Client: The site I want to bind is crowded with lysines and arginines, yet it also exposes hydrophobic side chains. How does an antibody satisfy both kinds of surface?

Consultant: It has to balance charge pairing against the cost of stripping water from polar groups, while still fitting the shape. The target is a putative XRE-type DNA-binding protein from Longimicrobium. Every structure and outcome here is computed, with binding judged from predicted complexes rather than measured.

Client: The target sequence is: MIGHVTPADANIFADLGFEPIEAASLFLRSQLMRELVVIMRQRELKQQEAAALFGVSQPRVSELKRGKIDSFTIDSLVNMLAHAGMEVRVSLKKADEPRVVAPEVEEEWPEPEHALG

The starting antibody Fv is: VH: EVQLQESGPSLVKPSQTLSLTCSVTGDSFTELQYSWIRKFPGNKLEYMGYIWDDGTAEYHPSLKSRISITRDTSKNQYYLQLNSVTTEDTATYYCASADLEVWGAGTTVTVSS VL: DIVLTQSPATLSVTPGDSVSLSCRASQSIDKMLHWYQQKSHESPRLLIKYASTRMSGIPSRFSGSGSGTDFTLSINSVETEDFGMYFCQQEYDDPLTFGGGTKLEIK

Modelled complex:
Amino acid sequence: MIGHVTPADANIFADLGFEPIEAASLFLRSQLMRELVVIMRQRELKQQEAAALFGVSQPRVSELKRGKIDSFTIDSLVNMLAHAGMEVRVSLKKADEPRVVAPEVEEEWPEPEHALG
Amino acid sequence: EVQLQESGPSLVKPSQTLSLTCSVTGDSFTELQYSWIRKFPGNKLEYMGYIWDDGTAEYHPSLKSRISITRDTSKNQYYLQLNSVTTEDTATYYCASADLEVWGAGTTVTVSS
Amino acid sequence: DIVLTQSPATLSVTPGDSVSLSCRASQSIDKMLHWYQQKSHESPRLLIKYASTRMSGIPSRFSGSGSGTDFTLSINSVETEDFGMYFCQQEYDDPLTFGGGTKLEIK
Repeated sequence: MIGHVTPADANIFADLGFEPIEAASLFLRSQLMRELVVIMRQRELKQQEAAALFGVSQPRVSELKRGKIDSFTIDSLVNMLAHAGMEVRVSLKKADEPRVVAPEVEEEWPEPEHALG
Repeated sequence: EVQLQESGPSLVKPSQTLSLTCSVTGDSFTELQYSWIRKFPGNKLEYMGYIWDDGTAEYHPSLKSRISITRDTSKNQYYLQLNSVTTEDTATYYCASADLEVWGAGTTVTVSS
Repeated sequence: DIVLTQSPATLSVTPGDSVSLSCRASQSIDKMLHWYQQKSHESPRLLIKYASTRMSGIPSRFSGSGSGTDFTLSINSVETEDFGMYFCQQEYDDPLTFGGGTKLEIK
């Protein structure tokens, strides 16, 4: 059996003993970082090209590729995704339920008749 | 602090598959990626590849046809498989954090008849 | 692949001497170069990141400099515990690569 991660919805940071609030932040950041790496893989970008796309320095792209979660904030990751043409949407669920799933990231903008209102 | 330990056979015959395990322990597991590096006789270091928490791996181009890196997060372990080994694969094998700040102790593998 | 060439291959010194180890990259790698120490029977230890940033716990006698293609690790007043191998490593692009190493040995 090829082991990757625990189930897709599982917050591995909670299993590692992080406090619930911190684990939620780490989980969201890890999901956003993964989406950026997916963009790099799909577009076959070298680090210099990804730096230009994401609007950051090449060292920041290297940190992203190395999974340096503590070097990133949710704000910085959202900014990088926006530079790549991605829209981050957030939904919330009331407390007493499983931990919040990371926001979905979409590549498309709303259709013109919808977006122009 | 995160600690890494390699395990596996010290001797492998040519044409066989080299299989190694990296066990991750410690009180902080914020690393999303782990990597394998080897050091040849003569002190040459080679970065072999790494694996993300989603199971996606990237490999050195010269090894891509015969290397596999996999992970079992429920055991905090990740694995190296290197197929069709030759005596030129004799080396000390290290696992490390993806940023190469934390290294395992290394395990020496000899490929010989 | 980005090739890192270290020189000299061996450097023989007396404790108390000051030394410089060279690493040259086959293309500009900005400051994306790291230095490691490896003593006998030990795993590599990260000394310097990004050409000049000393890691926590590394003695101040170690310093790094350079940018682009030419990089230097300096050790002021070598101590007996400093003997061993020194490697540079680039993080500019994949695959990550290492220099061939410099052996620092007692004269």

I call its heavy chain HC and its light chain LC, each numbered sequentially. What does D to Y at position 94 of LC, in CDR-L3, do?

Consultant: The modelled interface deteriorates. LC D94 forms salt bridges with target K65 and R66, and with neutral tyrosine the complex cannot be placed reliably, probably because that charge pairing is gone. The starting design remains our template, the best so far, on which each variant is built.

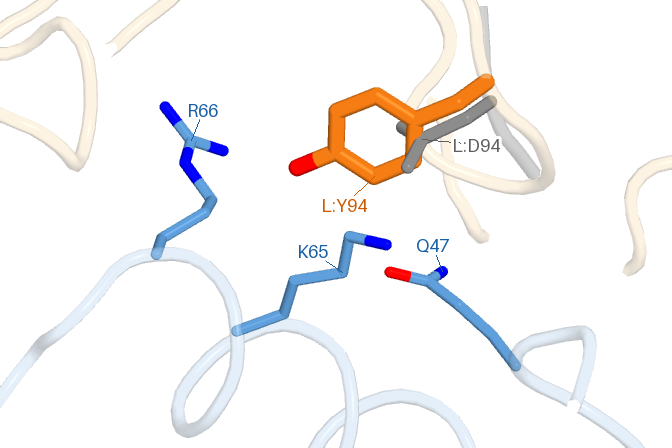
LC D to Y at position 94 beside target Q47, K65 and R66, with the old side chain gray, the new one orange and target residues blue. Only one of the repeated predictions is pictured each time, with dashes for its possible hydrogen bonds; a bond that most other predictions lack is treated as absent in the text.

Client: And E to Y at position 91, in the same LC loop?

Consultant: The modelled interface deteriorates sharply. LC E91 packs against and hydrogen-bonds to target S62, while its backbone bonds to target Q47. The variant has no dependable binding geometry; a bulky ring may not fit this polar spot.

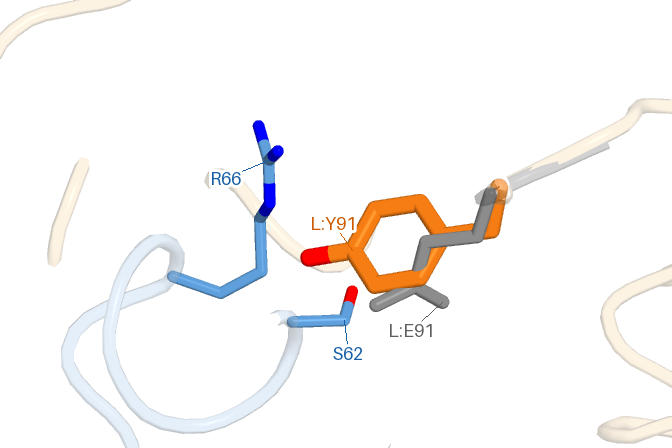
LC E to Y at position 91, overlaid on the template's pose, with target S62 and R66.

Client: What about Y to F at position 50 of LC, in CDR-L2?

Consultant: Again the modelled interface deteriorates severely. Only a hydroxyl is removed, yet the docking becomes uncertain. LC Y50 merely grazes target P59, so its contacts do not explain this.

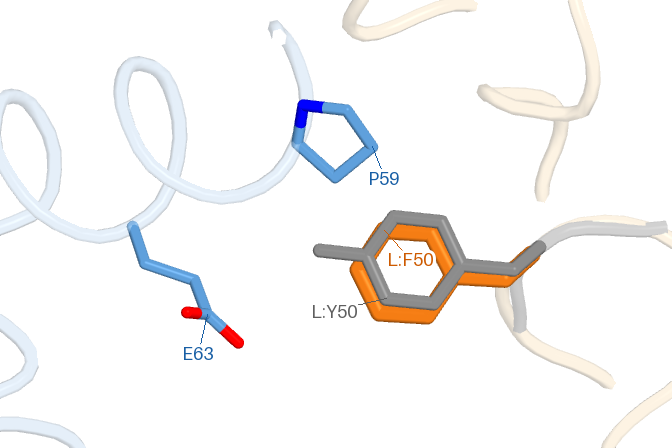
LC Y to F at position 50, overlaid on the template's pose, with target P59 and E63.

Client: In CDR-H2, what about G to P at position 55 of HC?

Consultant: The modelled interface holds steady. Neither residue keeps contact with the target. HC D53 gains a salt bridge to target R34, without net benefit, so the template keeps glycine.

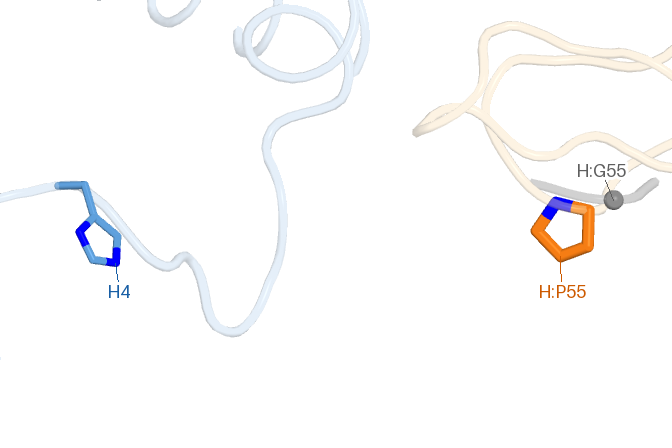
HC G to P at position 55, with target H4.

Client: And G to Y at position 55 of HC?

Consultant: That also leaves the modelled interface essentially unchanged. Tyrosine finds no lasting partner either, suggesting a tolerant position outside the contact surface.

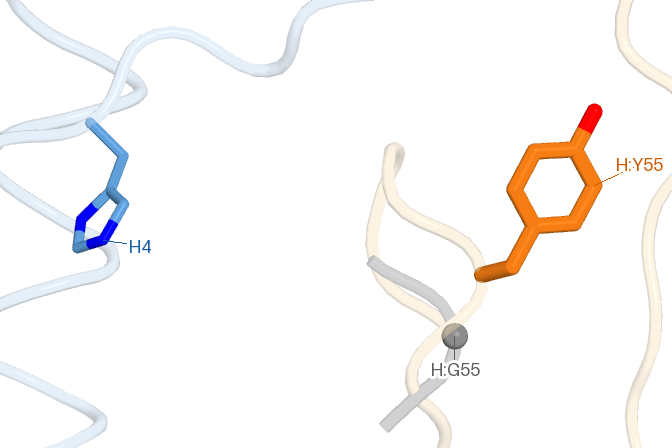
HC G to Y at position 55, with target H4.

Client: Suppose we combine Q to E at position 33 and Y to W at position 50 of HC with E to S at position 91 of LC.

Consultant: The modelled interface deteriorates greatly. In the template, HC Q33 in CDR-H1 bonds to the backbone of target K65 and rests on R66, HC Y50 brushes those same residues, and LC E91 holds target S62. The variant yields no trustworthy arrangement, and no single change can be blamed.

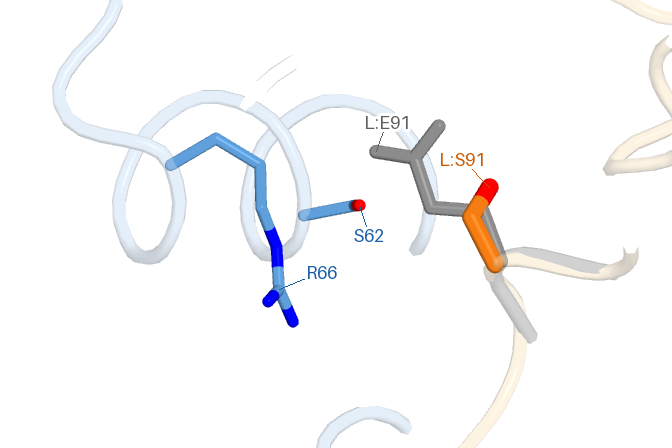
LC E to S at position 91, overlaid on the template's pose, with target S62 and R66.

Client: What does D to L at position 53 of HC, in CDR-H2, do?

Consultant: The modelled interface improves greatly, and this becomes the template. The aspartate has no regular partner, whereas leucine packs against target S30, M33 and G67. HC W52 leaves target G67 and gains hydrogen bonds to the backbone of L64 and K65, and HC L32 reaches target L16. A hydrophobic side chain probably suits this uncharged patch better than a carboxylate that is costly to dehydrate.

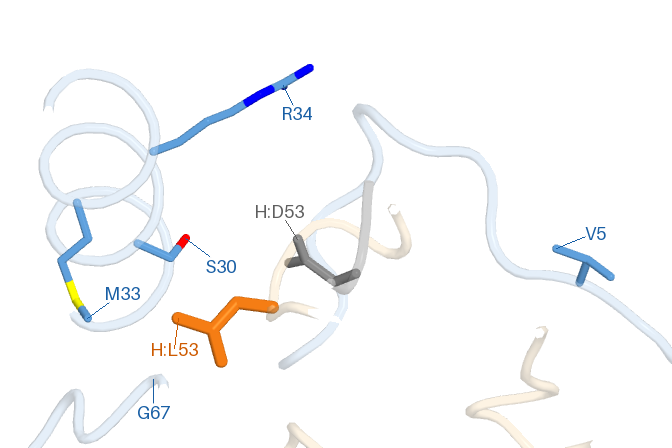
HC D to L at position 53, with target S30, M33, R34 and G67.

Client: And E to D at position 58 of HC, further along that loop?

Consultant: The modelled interface stays level, so glutamate remains. It now pairs with target R41 and K65, while the shorter aspartate reaches only R41. HC Y50 gains packing on target K65, perhaps offsetting this and several polar contacts lost in CDR-H1.

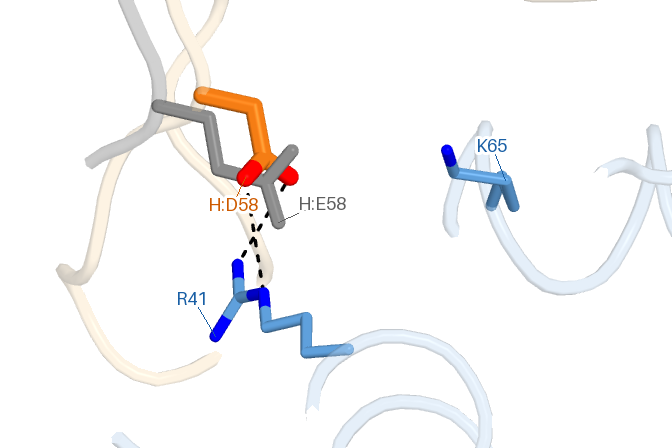
HC E to D at position 58, with target R41 and K65.

Client: In CDR-H3, how about A to Y at position 98 of HC?

Consultant: There the modelled interface deteriorates markedly. Alanine sits against target R66, and tyrosine touches K65 as well. But HC W52 loses its bond to the target L64 backbone, and HC L53 leaves target M33. The ring seems to push its neighbours out of place.

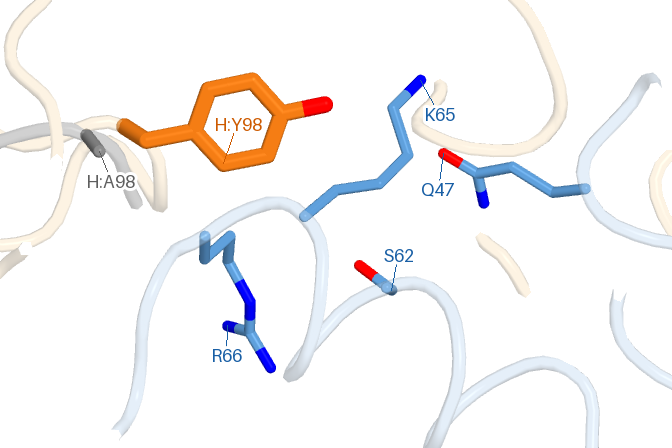
HC A to Y at position 98, with target S62, K65 and R66.

Client: What if HC takes F to P at position 29, E to L at position 31 and E to R at position 101?

Consultant: The modelled interface improves, and all three enter the template. In CDR-H1, proline packs on target F18 as phenylalanine does, while leucine gives up the glutamate's salt bridge to target K68. In CDR-H3, arginine replaces an unengaged glutamate and brings a like charge near K68. These contacts do not explain the gain, and no change can be credited alone.

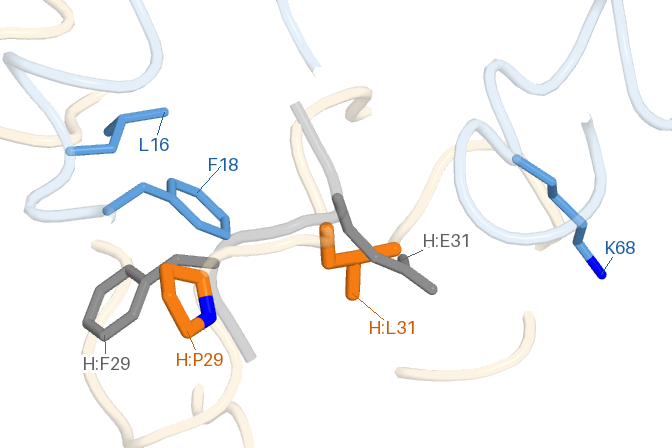
HC F to P at position 29 and E to L at position 31, with target L16, F18 and K68.

Client: And L to M at position 32 of HC, in CDR-H1?

Consultant: The modelled interface is about the same, so leucine stays. It packs against target F13 and L16, whereas methionine makes no lasting contact. HC L31 moves onto target F13 and F18, which may compensate.

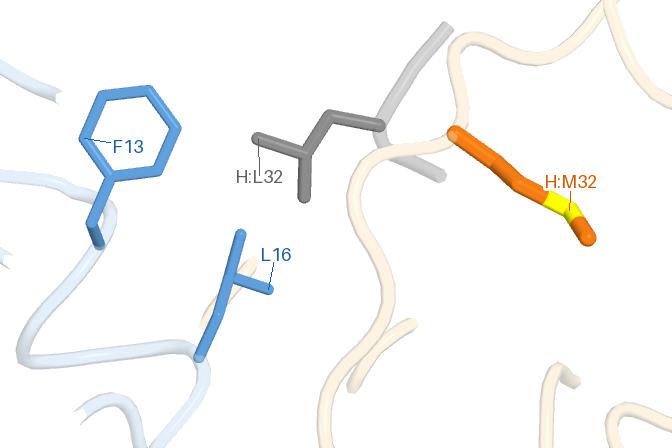
HC L to M at position 32, with target F13 and L16.

Client: Consider T to I at position 30 and W to F at position 52 of HC, plus E to D at position 91 of LC.

Consultant: Together they make the modelled interface deteriorate. HC I30 lacks the threonine's hydrogen bond to target D70 and its packing on F18. HC F52 keeps target R34 and V37 but loses M33 and, having no indole NH, the bond to the L64 backbone. LC D91 still bonds to target S62 but stops packing against it. Any of these losses could contribute.

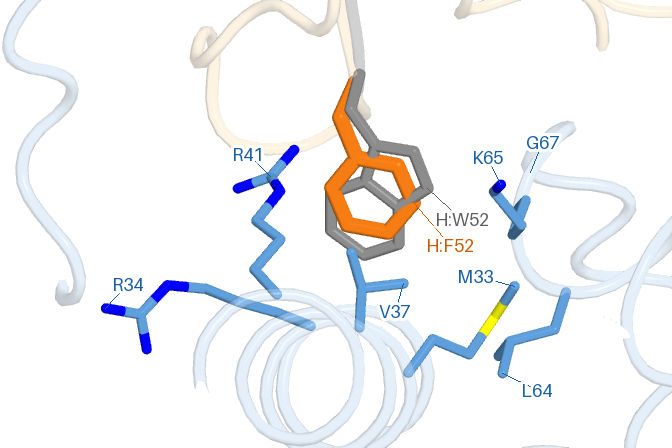
HC W to F at position 52, with target M33, R34, V37 and L64.

Client: What about Y to W at position 34 of HC, in CDR-H1?

Consultant: The modelled interface neither improves nor deteriorates, and tyrosine stays. Neither ring engages the target. Elsewhere, HC N76 replaces HC L32 against target L16, and HC D54 loses its salt bridge to target R34.

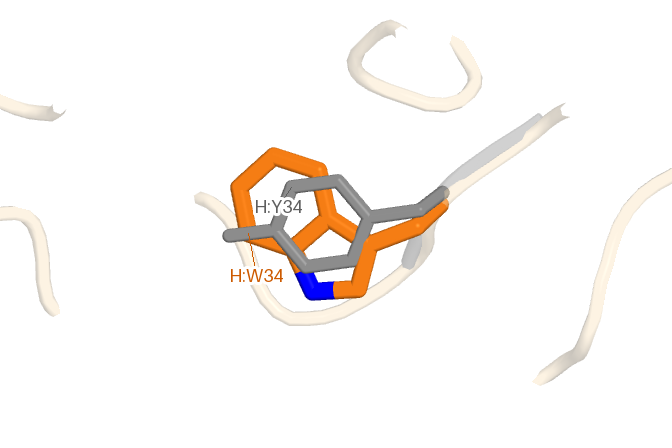
HC Y to W at position 34, with no target residue close enough to draw.

Client: And T to I at position 30 of HC by itself?

Consultant: Alone, it leaves the modelled interface much as it is, and the template keeps threonine. Isoleucine packs on target F18, I69 and D70, apparently making up for the lost hydrogen bond to D70. That points to HC F52, LC D91 or the combination as the cause of the earlier decline.

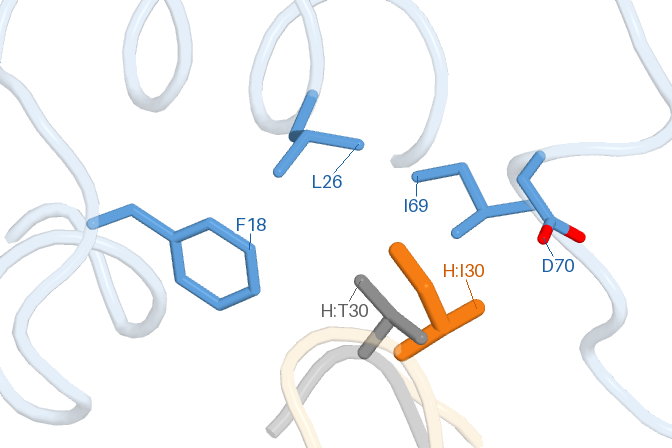
HC T to I at position 30, with target F18, I69 and D70.

Client: How does D to Y at position 99 of HC, in CDR-H3, fare?

Consultant: The modelled interface deteriorates steeply. Tyrosine keeps the packing on target R66 and K68 and adds a bond to the E63 backbone, but forfeits the salt bridge to K68. HC W52 also loses its bond to target L64. The extra contact evidently cannot offset those losses.

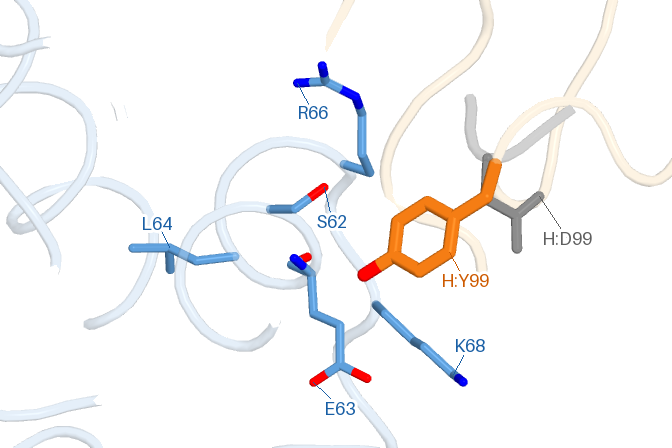
HC D to Y at position 99, with target E63, R66 and K68.

Client: What about Q to L at position 33 of HC?

Consultant: With that, the modelled interface improves, giving a new template. The glutamine no longer has its initial backbone bond and only packs on target R66 and G67, which leucine can do without burying an amide. HC Y50 gains packing and a backbone hydrogen bond at target K65, and HC D54 a salt bridge to target R41. These appear to outweigh HC L53 leaving target M33 and G67, and HC L32 leaving L16.

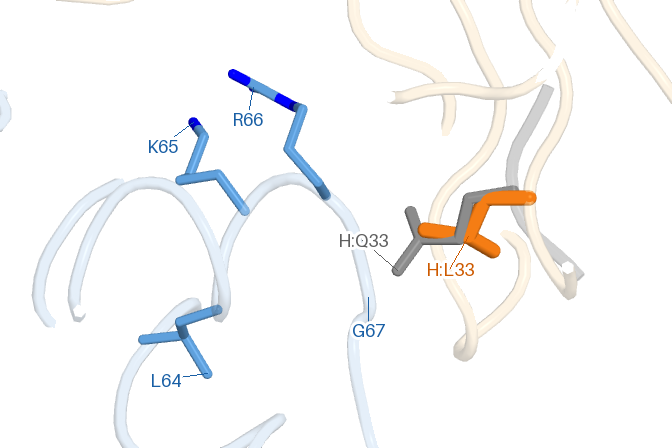
HC Q to L at position 33, with target K65, R66 and G67.

Client: In CDR-L1, what does M to R at position 32 of LC do?

Consultant: It makes the modelled interface deteriorate heavily. Methionine lies against target Q58 and P59. Arginine keeps P59 and bonds to target S62, but target Q58 loses both that packing and its bond to the LC E91 backbone. Added positive charge may also be unwelcome at this basic site.

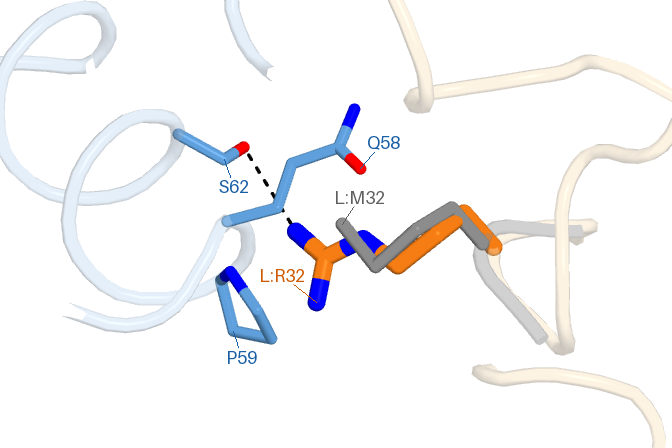
LC M to R at position 32, with target Q58, P59 and S62.

Client: And D to E at position 54 and D to A at position 99 of HC, with L to I at position 96 of LC?

Consultant: The modelled interface deteriorates drastically. In the template, HC D54 pairs with target R34 and R41, HC D99 pairs with target K68, and LC L96 rests on target R66. The variant cannot be docked with confidence. Losing the charge at HC 99 is a plausible cause, given the tyrosine result, but it is not isolated.

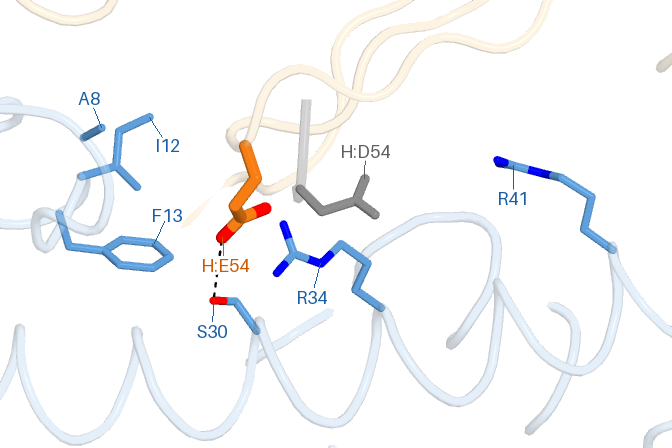
HC D to E at position 54, with target S30, R34 and R41.

Client: Which design is best overall?

Consultant: The current template, carrying HC P29, L31, L33, L53 and R101 with LC unchanged. Its modelled interface is confidently predicted and greatly improved over the start.

Its sequence is: VH: EVQLQESGPSLVKPSQTLSLTCSVTGDSPTLLLYSWIRKFPGNKLEYMGYIWLDGTAEYHPSLKSRISITRDTSKNQYYLQLNSVTTEDTATYYCASADLRVWGAGTTVTVSS VL: DIVLTQSPATLSVTPGDSVSLSCRASQSIDKMLHWYQQKSHESPRLLIKYASTRMSGIPSRFSGSGSGTDFTLSINSVETEDFGMYFCQQEYDDPLTFGGGTKLEIK

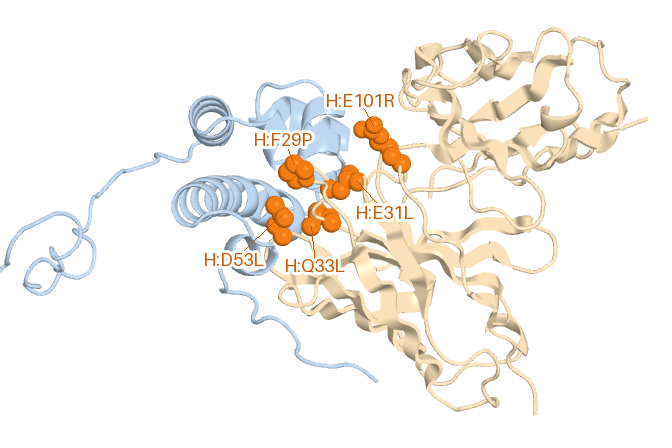
The whole final complex, with the target pale blue, the binder pale orange and side chains differing from the start as orange spheres.

Client: So what does this target want from a binder?

Consultant: The predictions favor acids facing its basic residues, especially LC D94 at target K65 and R66, and HC D99 at target K68. HC D54 and E58 cover target R34, R41 and K65, though aspartate also serves at HC 58. Around these they favor hydrophobic side chains: HC L33 on target R66 and G67, LC M32 on target Q58 and P59, and leucine at HC 53, although its direct contacts fade in the final model. HC W52 offers both packing and backbone hydrogen bonding, and LC E91 holds target S62.

They disfavor tyrosine in place of the acids at LC 91, LC 94 or HC 99, a bulky ring at HC 98, arginine at LC 32 and, for unclear reasons, phenylalanine at LC 50. HC 30, 32, 34 and 55 tolerate the changes tried, but gain nothing from them.